Interviewer: The target is a DUF3127 domain-containing protein from Bacteroides, with this sequence: MIYWIFHILIRQPHPKKNLFKYITMKCETEGKILVELPATSGISKNGKEWEKREFVIETNERYHSKMRFAMYSFDGPIENPPRIGDTVKVAFTVEAREYKNNWYNEVKAHRIELVTSK

The starting binder is an antibody Fv: VH: EVQLVQSGAEVKKPGSSVKVSCKASGGNFSSYIFSWVRQAPGQGLEWMGGIDGLFGTTNYAQKFQGRVTITADESTSTAYMELSSLRSEDTAVYYCARAEWFTRRRLASWGQGTLVTVSS VL: NFMLTQPHSVSESPGKTVTISCTRSSGSIGDNRVYWYQQRPGSAPTTVIYRNDKRPSGVPDRFSGSIDSSSNSASLTISGLKTEDEADYYCQSYDDSINYYVFGGGTKLTVL

The two are predicted to dock like this:
């Protein structure tokens, strides 16, 4: 399932039309880790460990909005994942993909940093 | 399979600058951290700094702070390293290397290296 | 901030076993994972051990890694030495406090 979604996400470059600079969604938020969802992991056909971890963060915004996000590694286990109660800054992207006639948003963390205020 | 292809060898005079490129293929460029590591003739590996492929956040080794500039262009999947005020001791092979952010403690993939020779 | 110290060179005969040490100067060797790279002349480094003792796909099982807390060191062990193992070997760790990659000085392995 995830393999097919990942495969669809790959864009084909068009060499003769590289006249434009592409803009990537760059989103950041800060908040406290409230929930850790069950991890999944496995071994790829190339013998490399992959891992997916998911969390819910409560943001510092006025209404304390929550955001579920996923973090992935494809070359070994995730090192130093955040813990429940940590305050973190999350850099992420959001992409929608179709699966079985439904559209799903995935909030994918690119970078997570522990906020150490003093 | 991931490949990091670097620009060709360069010969430079003292006091000039060099800019080396590293084009990545395979995988999503924005999912990775790119590092630059150099190796002087007969010497060991020396980490110079790195850049986040998506956000452009840099981290430089103290020794090179002020002389090195690392940049990335997501649209071309290319990272760059520029070293200024070159001296003869900057003669080295310069490698780019790639790591995932969440397993960034390992430099998983390396470019072929770029020889930079600084001579008067 | 810590340094990693390796012997400058080691040598051994084909078929024998060699161990390359990597000693950490301050803090515990167990605080940060150790990675090992092989570099043949004229080539870029390649990983032979990650996370202290794990082998990437394609690396022969005669390569092994270990940690010794009592000597504050990591070791790369290569059994059944082959002439193709002649290379430079580097240990590497990561200093999380400053987000730097820390390399050992490298060890030249000669297979006689």
């Amino acid at each position: 399932m995830i393999y097919w979604i990942f495969h669809i996400l790959i864009r084909q470059p068009h060499p003769k039309k590289n006249l434009f600079k592409y803009i990537t969604m760059k989103c950041e938020t800060e908040g406290k880790i409230l929930v850790e969802l069950p991890a999944t992991s496995g071994i790829s056909k190339n013998g490399k460990e992959w891992e997916k971890r998911e969390f819910v963060i409560e943001t510092n915004e006025r209404y304390h909005s929550k955001m579920r996000f996923a973090m992935y590694s494809f070359d070994g286990p995730i090192e130093n994942p955040p813990r429940i109660g940590d305050t973190v800054k999350v850099a992420f992207t959001v992409e929608a993909r179709e699966y079985k006639n439904n559209w799903y948003n995935e909030v994918k963390a690119h970078r997570i940093e522990l906020v150490t205020s003093k | 399979e991931v490949q990091l292809v670097q620009s060709g060898a360069e010969v430079k005079k003292p006091g000039s600058s060099v800019k080396v490129s590293c084009k990545a293929s395979g995988g999503n460029f924005s999912s990775y951290i790119f590092s630059w590591v150099r190796q002087a003739p007969g010497q060991g590996l020396e980490w110079m700094g790195g850049i986040d492929g998506l956000f452009g956040t840099t981290n430089y080794a103290q020794k090179f702070q002020g002389r090195v500039t690392i940049t990335a262009d997501e649209s071309t999947s290319t990272a760059y390293m520029e070293l200024s005020s070159l001296r003869s001791e900057d003669t080295a092979v310069y490698y780019c290397a790639r790591a995932e952010w969440f397993t960034r403690r390992r430099l998983a993939s390396w470019g072929q290296g770029t020889l930079v020779t600084v001579s008067s | 901030n810590f340094m990693l110290t390796q012997p400058h060179s080691v040598s051994e005969s084909p078929g024998k076993t060699v161990t390359i040490s990597c000693t950490r100067s301050s803090g515990s060797i167990g605080d940060n994972r150790v990675y090992w790279y092989q570099q043949r002349p004229g080539s870029a480094p390649t990983t032979v051990i990650y996370r202290n003792d794990k082998r990437p796909s394609g690396v022969p099982d005669r390569f092994s890694g270990s940690i010794d807390s009592s000597s504050n060191s990591a070791s790369l062990t290569i059994s059944g030495l082959k002439t193709e193992d002649e290379a430079d070997y580097y240990c590497q760790s990561y200093d999380d406090s400053i987000n730097y990659y820390v390399f050992g000085g490298g060890t030249k392995l000669t297979v006689l």

Where does it sit?

Designer: Across strands bearing target Met71, Ala91 and Ala109 to Ile112, and loops bearing Thr24, Lys26 and Phe74 to Glu79. Every structure and outcome here comes from calculation, not measurement. Numbering is sequential along each chain; binder residues carry VH or VL, and unmarked residues are the target's. Each candidate is compared with the template, the best design so far.

Interviewer: What does VH Phe102Leu do in CDR-H3?

Designer: It is predicted to be damaging. The phenylalanine nestles among Met71, Ile78 and Ala109 to Ile112, while its backbone hydrogen-bonds to that of Glu79. Leucine may be too small for that largely nonpolar patch, but the candidate cannot be placed reliably enough to tell.

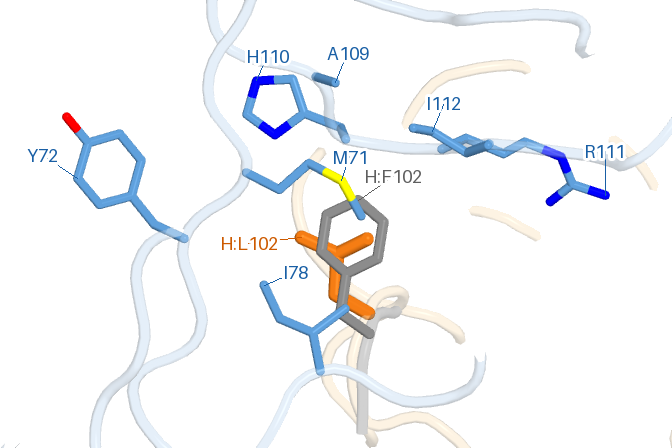
VH Phe102Leu near target Met71, Ile78 and Ile112, with the old side chain gray, the new one orange and target residues blue. Only one of the repeated predictions is pictured each time, with dashes for its possible hydrogen bonds; the description keeps to bonds found in a majority of the models.

Interviewer: And VH Leu54Asp, in CDR-H2?

Designer: It ranks about level, so the template stays. Leucine touches Thr24 and His110 and makes a backbone hydrogen bond to Lys26. Aspartate instead hydrogen-bonds to His110, while VH Ser30 and VH Asp52 lose their bonds to that histidine. The gains and losses seem to cancel.

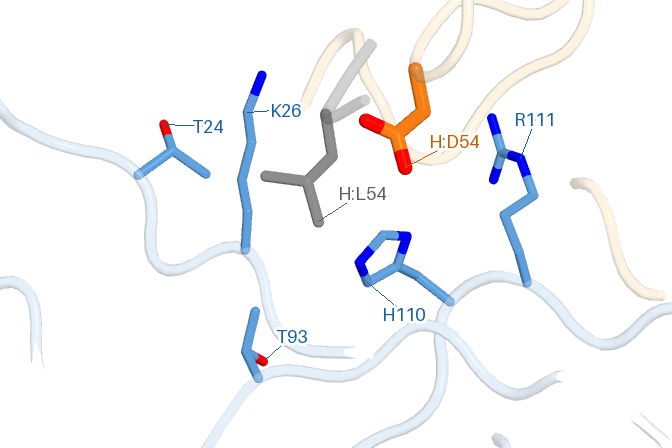
VH Leu54Asp beside target Thr24, Lys26 and His110.

Interviewer: How about VH Trp101Asp, in CDR-H3?

Designer: The swap is predicted to be tolerated, without benefit. Tryptophan lies against Arg111, whereas aspartate only grazes Tyr72 and Ser73. The binder shifts, and VH Glu100 loses its hydrogen bonds to the target backbone. The contacts don't explain why this costs so little.

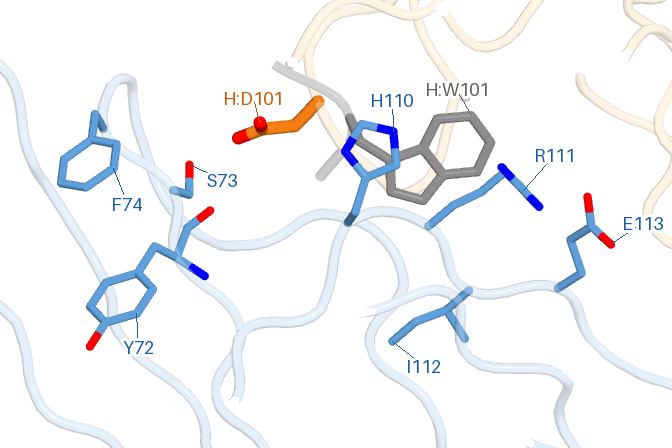
VH Trp101Asp with target Tyr72, Ser73 and Arg111.

Interviewer: What about VH Trp101Ile?

Designer: Predicted binding is essentially unchanged. Isoleucine rests against His110 in place of Arg111. With both aspartate and isoleucine accepted, the large ring appears dispensable, though the template keeps it.

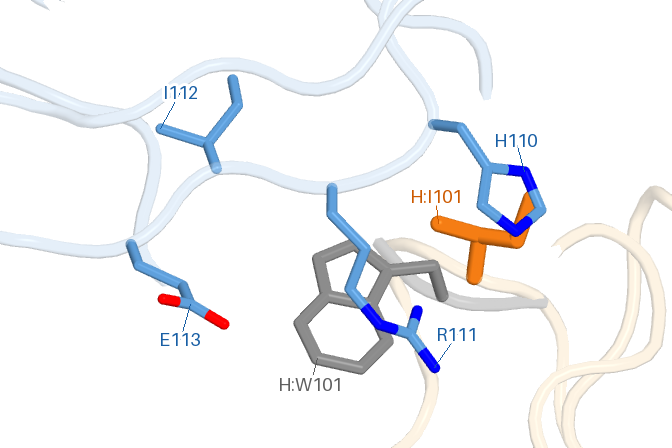
VH Trp101Ile near target His110 and Arg111.

Interviewer: How does VH Ser31Gln/Phe55Gln/Thr103Gly fare, with a swap in each VH CDR?

Designer: It ranks alongside the template and is not kept. VH Gln31 leans on His110, which serine only brushes. VH Gln55 gives up the ring's packing against Lys26, Glu28, Ala91 and His110, and VH Gly103 loses threonine's contact with Gly76. The binder shifts and gains contacts with Arg111, which may compensate.

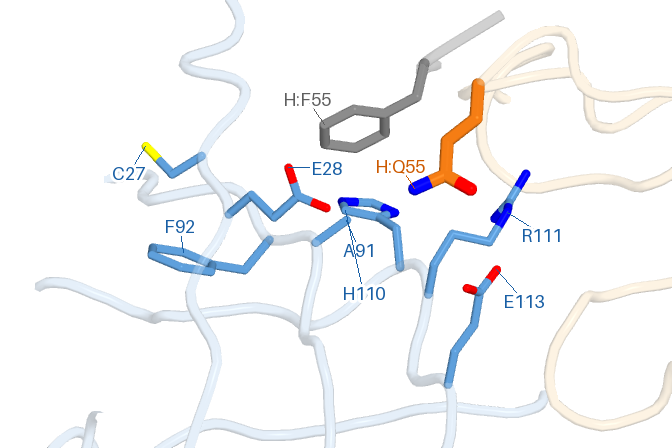
VH Phe55Gln with target Glu28, Ala91, His110 and Arg111.

Interviewer: And VH Phe102Tyr/Thr103Arg with the framework swap VL Tyr50Phe?

Designer: The calculation strongly disfavors it. In the template, VH Phe102 occupies its patch, VH Thr103 meets Gly76, and VL Tyr50 skims Glu49. No dependable arrangement emerges for the candidate. A buried hydroxyl or a bulky arginine could be costly, but these swaps cannot be judged separately.

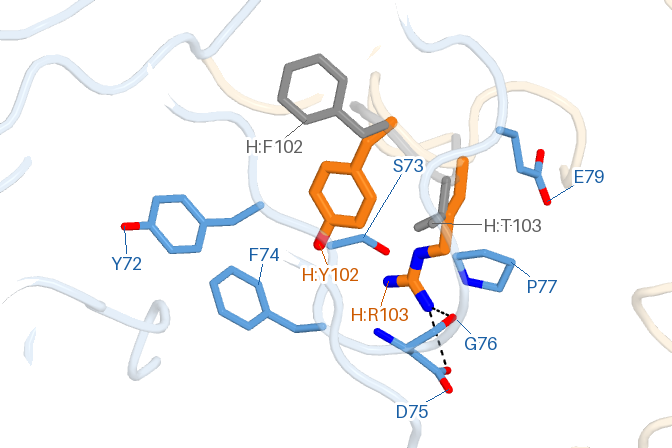
VH Phe102Tyr/Thr103Arg beside target Tyr72 to Pro77 and Glu79.

Interviewer: What happens with VH Asp52Glu, in CDR-H2?

Designer: It ranks higher and becomes the template. Aspartate hydrogen-bonds to His110 and forms a salt bridge with Arg111. Glutamate lets go of His110 but keeps the bridge and also lies against Arg111, so its extra methylene may suit that long side chain. Elsewhere, VH Arg98 replaces VH Arg106 as the salt-bridge partner of Asp75, although some like charges also draw closer.

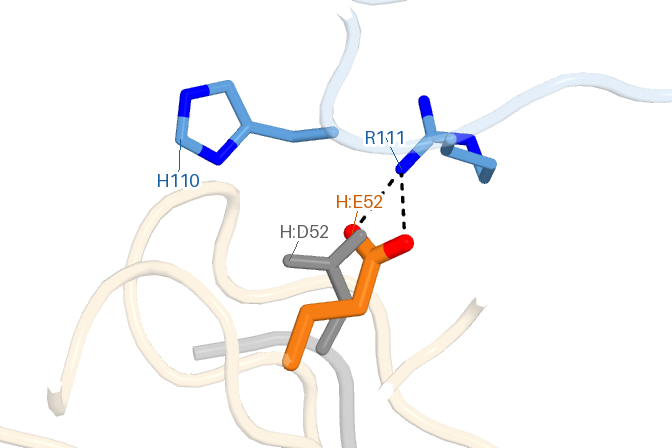
VH Asp52Glu with target His110 and Arg111.

Interviewer: What about VH Ser30Leu/Leu54Ile/Arg105Thr, again spanning the VH CDRs?

Designer: Predicted binding is stronger, and all three swaps are carried forward. VH Leu30 presses on His110, which serine hardly reaches in the template. VH Ile54 leaves Thr24 but retains contact with Lys26 and His110. VH Thr105 trades arginine's salt bridge with Glu79 for a hydrogen bond and packing. In addition, VH Ser31 hydrogen-bonds to His110, and framework VH Glu74 pairs with the charge of Lys26. A closer fit may be responsible, but no single swap can take the credit.

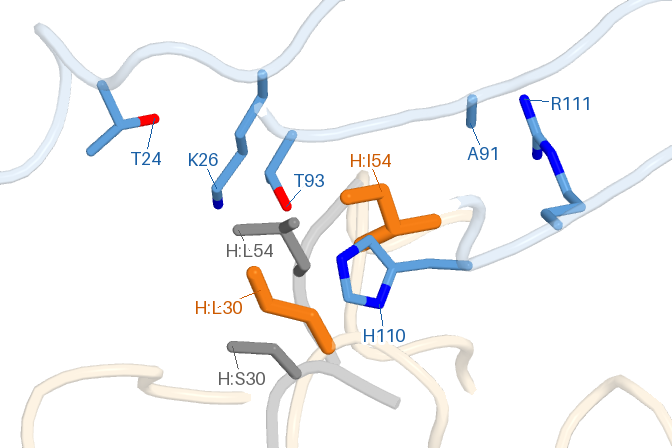
VH Ser30Leu/Leu54Ile near target Thr24, Lys26 and His110.

Interviewer: And VH Phe55Glu, in CDR-H2?

Designer: The calculation is indifferent, so phenylalanine stays. Its ring now contacts Lys26, Ala91 and Arg111. Glutamate forms a salt bridge with Arg111 but sits near the negative Glu28, and VH Ile54 loses its backbone bond to Lys26. The attraction plausibly offsets those costs.

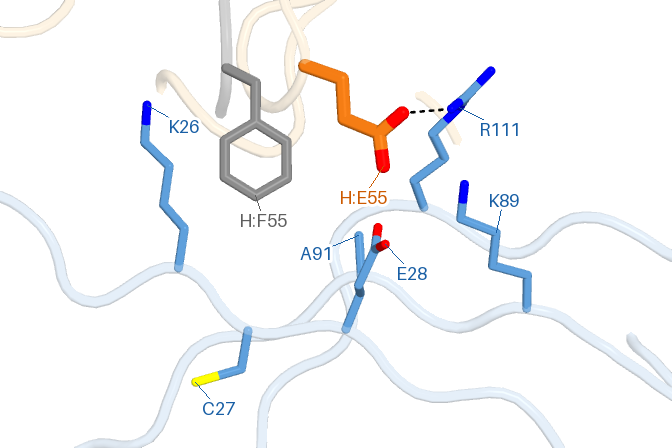
VH Phe55Glu with target Lys26, Glu28 and Arg111.

Interviewer: What does VH Arg106Tyr do in CDR-H3?

Designer: It is predicted to stabilize the complex and joins the template. Arginine by now offers Asp75 only a hydrogen bond to its backbone, whereas tyrosine packs against the residue. Since VH Arg98 already supplies the countercharge, a broad ring may be more useful here. The backbone of VH Arg104 also gains a hydrogen bond to Glu79, and VL Arg51 a salt bridge with Glu49.

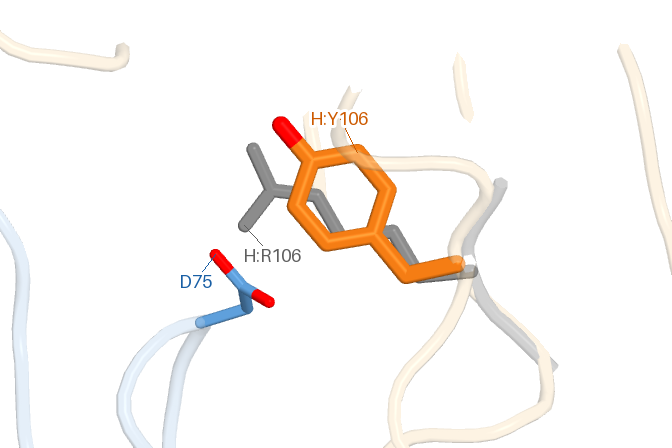
VH Arg106Tyr beside target Asp75.

Interviewer: How about VH Ile54Val/Glu100Leu/Thr105Gln, across CDR-H2 and CDR-H3?

Designer: That candidate ranks lower. The smaller VH Val54 keeps the backbone bond to Lys26 but packs only against Arg111, where isoleucine also covers Lys26, Ala91 and His110. VH Leu100 still touches Ser73 but cannot reproduce glutamate's hydrogen bonds to the backbone of Phe74 and Asp75. VH Gln105 loses threonine's hold on Glu79, and the salt bridges to Asp75 and Glu49 disappear. Any of these losses could contribute.

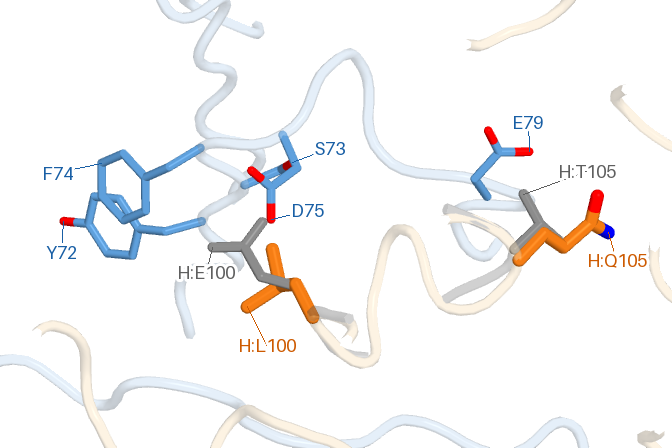
VH Glu100Leu/Thr105Gln with target Ser73, Phe74, Asp75 and Glu79.

Interviewer: And VH Phe102Glu/Thr103Asn with VL Ser57Thr, in CDR-L2?

Designer: Predicted binding is weaker. VH Glu102 preserves the backbone bond to Glu79, but of the ring's packing partners only Ile78 remains. VH Asn103 adds hydrogen bonds to Ser73 and the backbone of Gly76 and Pro77, and VL Thr57 turns a faint contact with Gly47 into a hydrogen bond. These polar gains may fail to repay putting a charge where the ring sits.

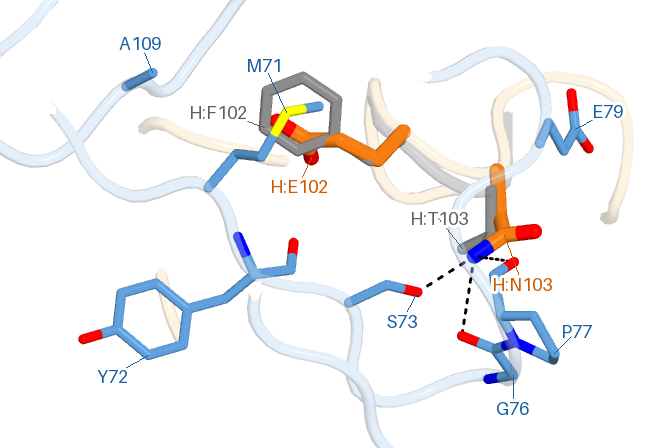
VH Phe102Glu/Thr103Asn near target Met71, Ser73, Gly76 and Glu79.

Interviewer: What happens with VH Leu30Phe, in CDR-H1?

Designer: It is predicted to be neutral, and leucine stays. The ring keeps the His110 contact and extends to Thr24, Lys26 and Thr93, while VH Glu74 loses its hydrogen bond to Thr24. Touching more of the target need not raise the ranking.

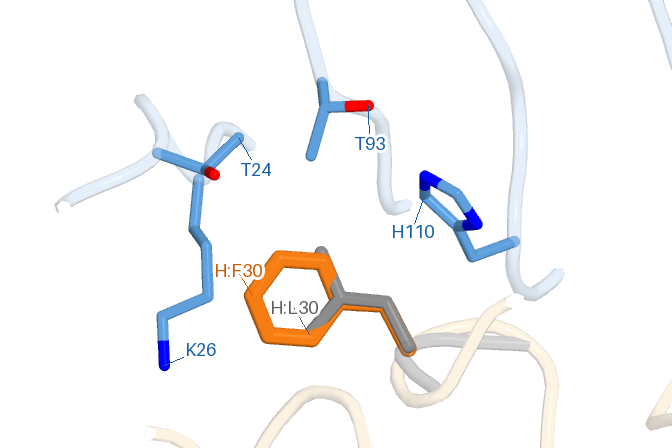
VH Leu30Phe with target Thr24, Lys26, Thr93 and His110.

Interviewer: What about VH Phe102Leu/Thr103Lys with VL Tyr35His, in CDR-L1?

Designer: It is predicted to destabilize the complex severely. VH Leu102 retains the backbone bond to Glu79 but packs against Met71 alone. VH Lys103 exchanges Gly76 for Glu79 and the backbone of Asp75, and VL His35 loses tyrosine's light touch on Glu79. The bridge from VH Arg98 to Asp75 also breaks. Leucine is disfavored by itself in the starting design, so it probably explains part of the drop.

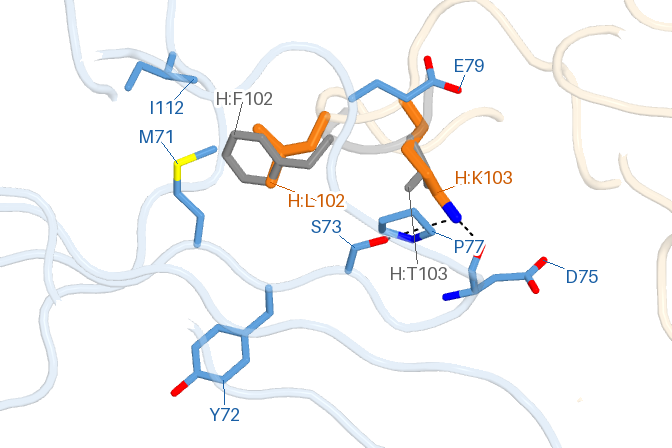
VH Phe102Leu/Thr103Lys beside target Met71, Asp75 and Glu79.

Interviewer: And VH Phe55Lys?

Designer: It ranks about the same, leaving the template unchanged. Lysine exchanges the ring's contacts with Lys26 and Ala91 for a salt bridge with Glu28 and packing against Arg111, while VH Ile54 loses its backbone bond to Lys26. With Glu28 and Arg111 both nearby, either charge apparently finds a partner without net gain.

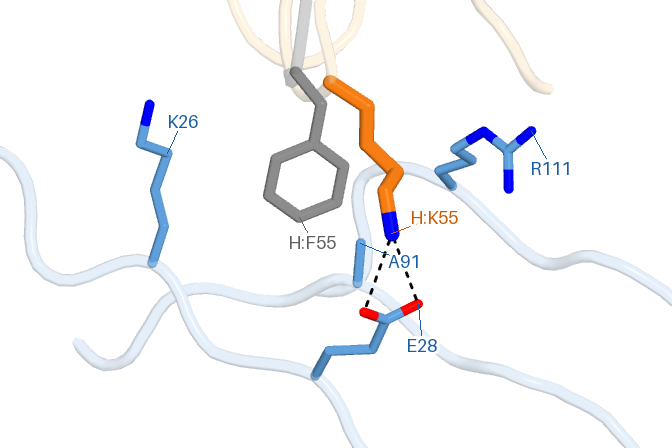
VH Phe55Lys with target Lys26, Glu28, Ala91 and Arg111.

Interviewer: Which design is best overall?

Designer: The one carrying VH Ser30Leu/Asp52Glu/Leu54Ile/Arg105Thr/Arg106Tyr. It ranks far above the start, and its interface is predicted with confidence. Its sequence is: VH: EVQLVQSGAEVKKPGSSVKVSCKASGGNFLSYIFSWVRQAPGQGLEWMGGIEGIFGTTNYAQKFQGRVTITADESTSTAYMELSSLRSEDTAVYYCARAEWFTRTYLASWGQGTLVTVSS VL: NFMLTQPHSVSESPGKTVTISCTRSSGSIGDNRVYWYQQRPGSAPTTVIYRNDKRPSGVPDRFSGSIDSSSNSASLTISGLKTEDEADYYCQSYDDSINYYVFGGGTKLTVL

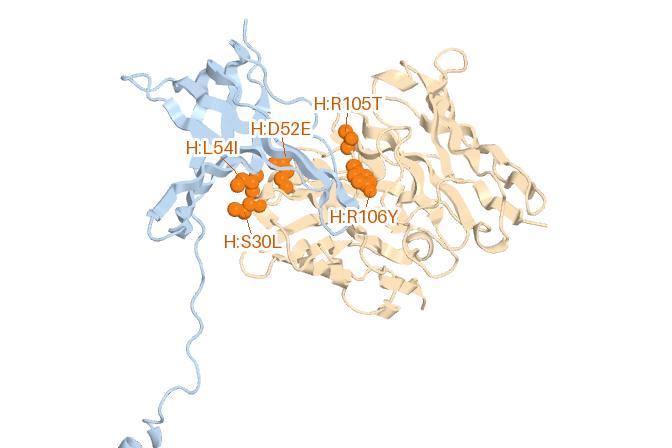
The whole final complex, with the target pale blue, the binder pale orange and side chains that differ from the start as orange spheres.

Interviewer: So what does this target want from a binder?

Designer: The predictions favor VH Phe102 in the patch around Met71, Ile78 and Ile112. Every candidate replacing it ranks lower, although only leucine is examined alone. Single swaps support VH Glu52, a longer acid against Arg111, and VH Tyr106, an aromatic ring against Asp75.

Less directly, combined swaps favor nonpolar VH Leu30 and VH Ile54 around His110, VH Glu100 hydrogen-bonding to the target loop's backbone, and a small polar VH Thr105 at Glu79. VH positions 55 and 101 accept quite different side chains, and a ring at VH position 30 brings no further gain. The calculations argue against trading the packing of VH Phe102 for polar contacts, or trimming VH Ile54 while removing the hydrogen bonds that hold the loop from Phe74 to Glu79.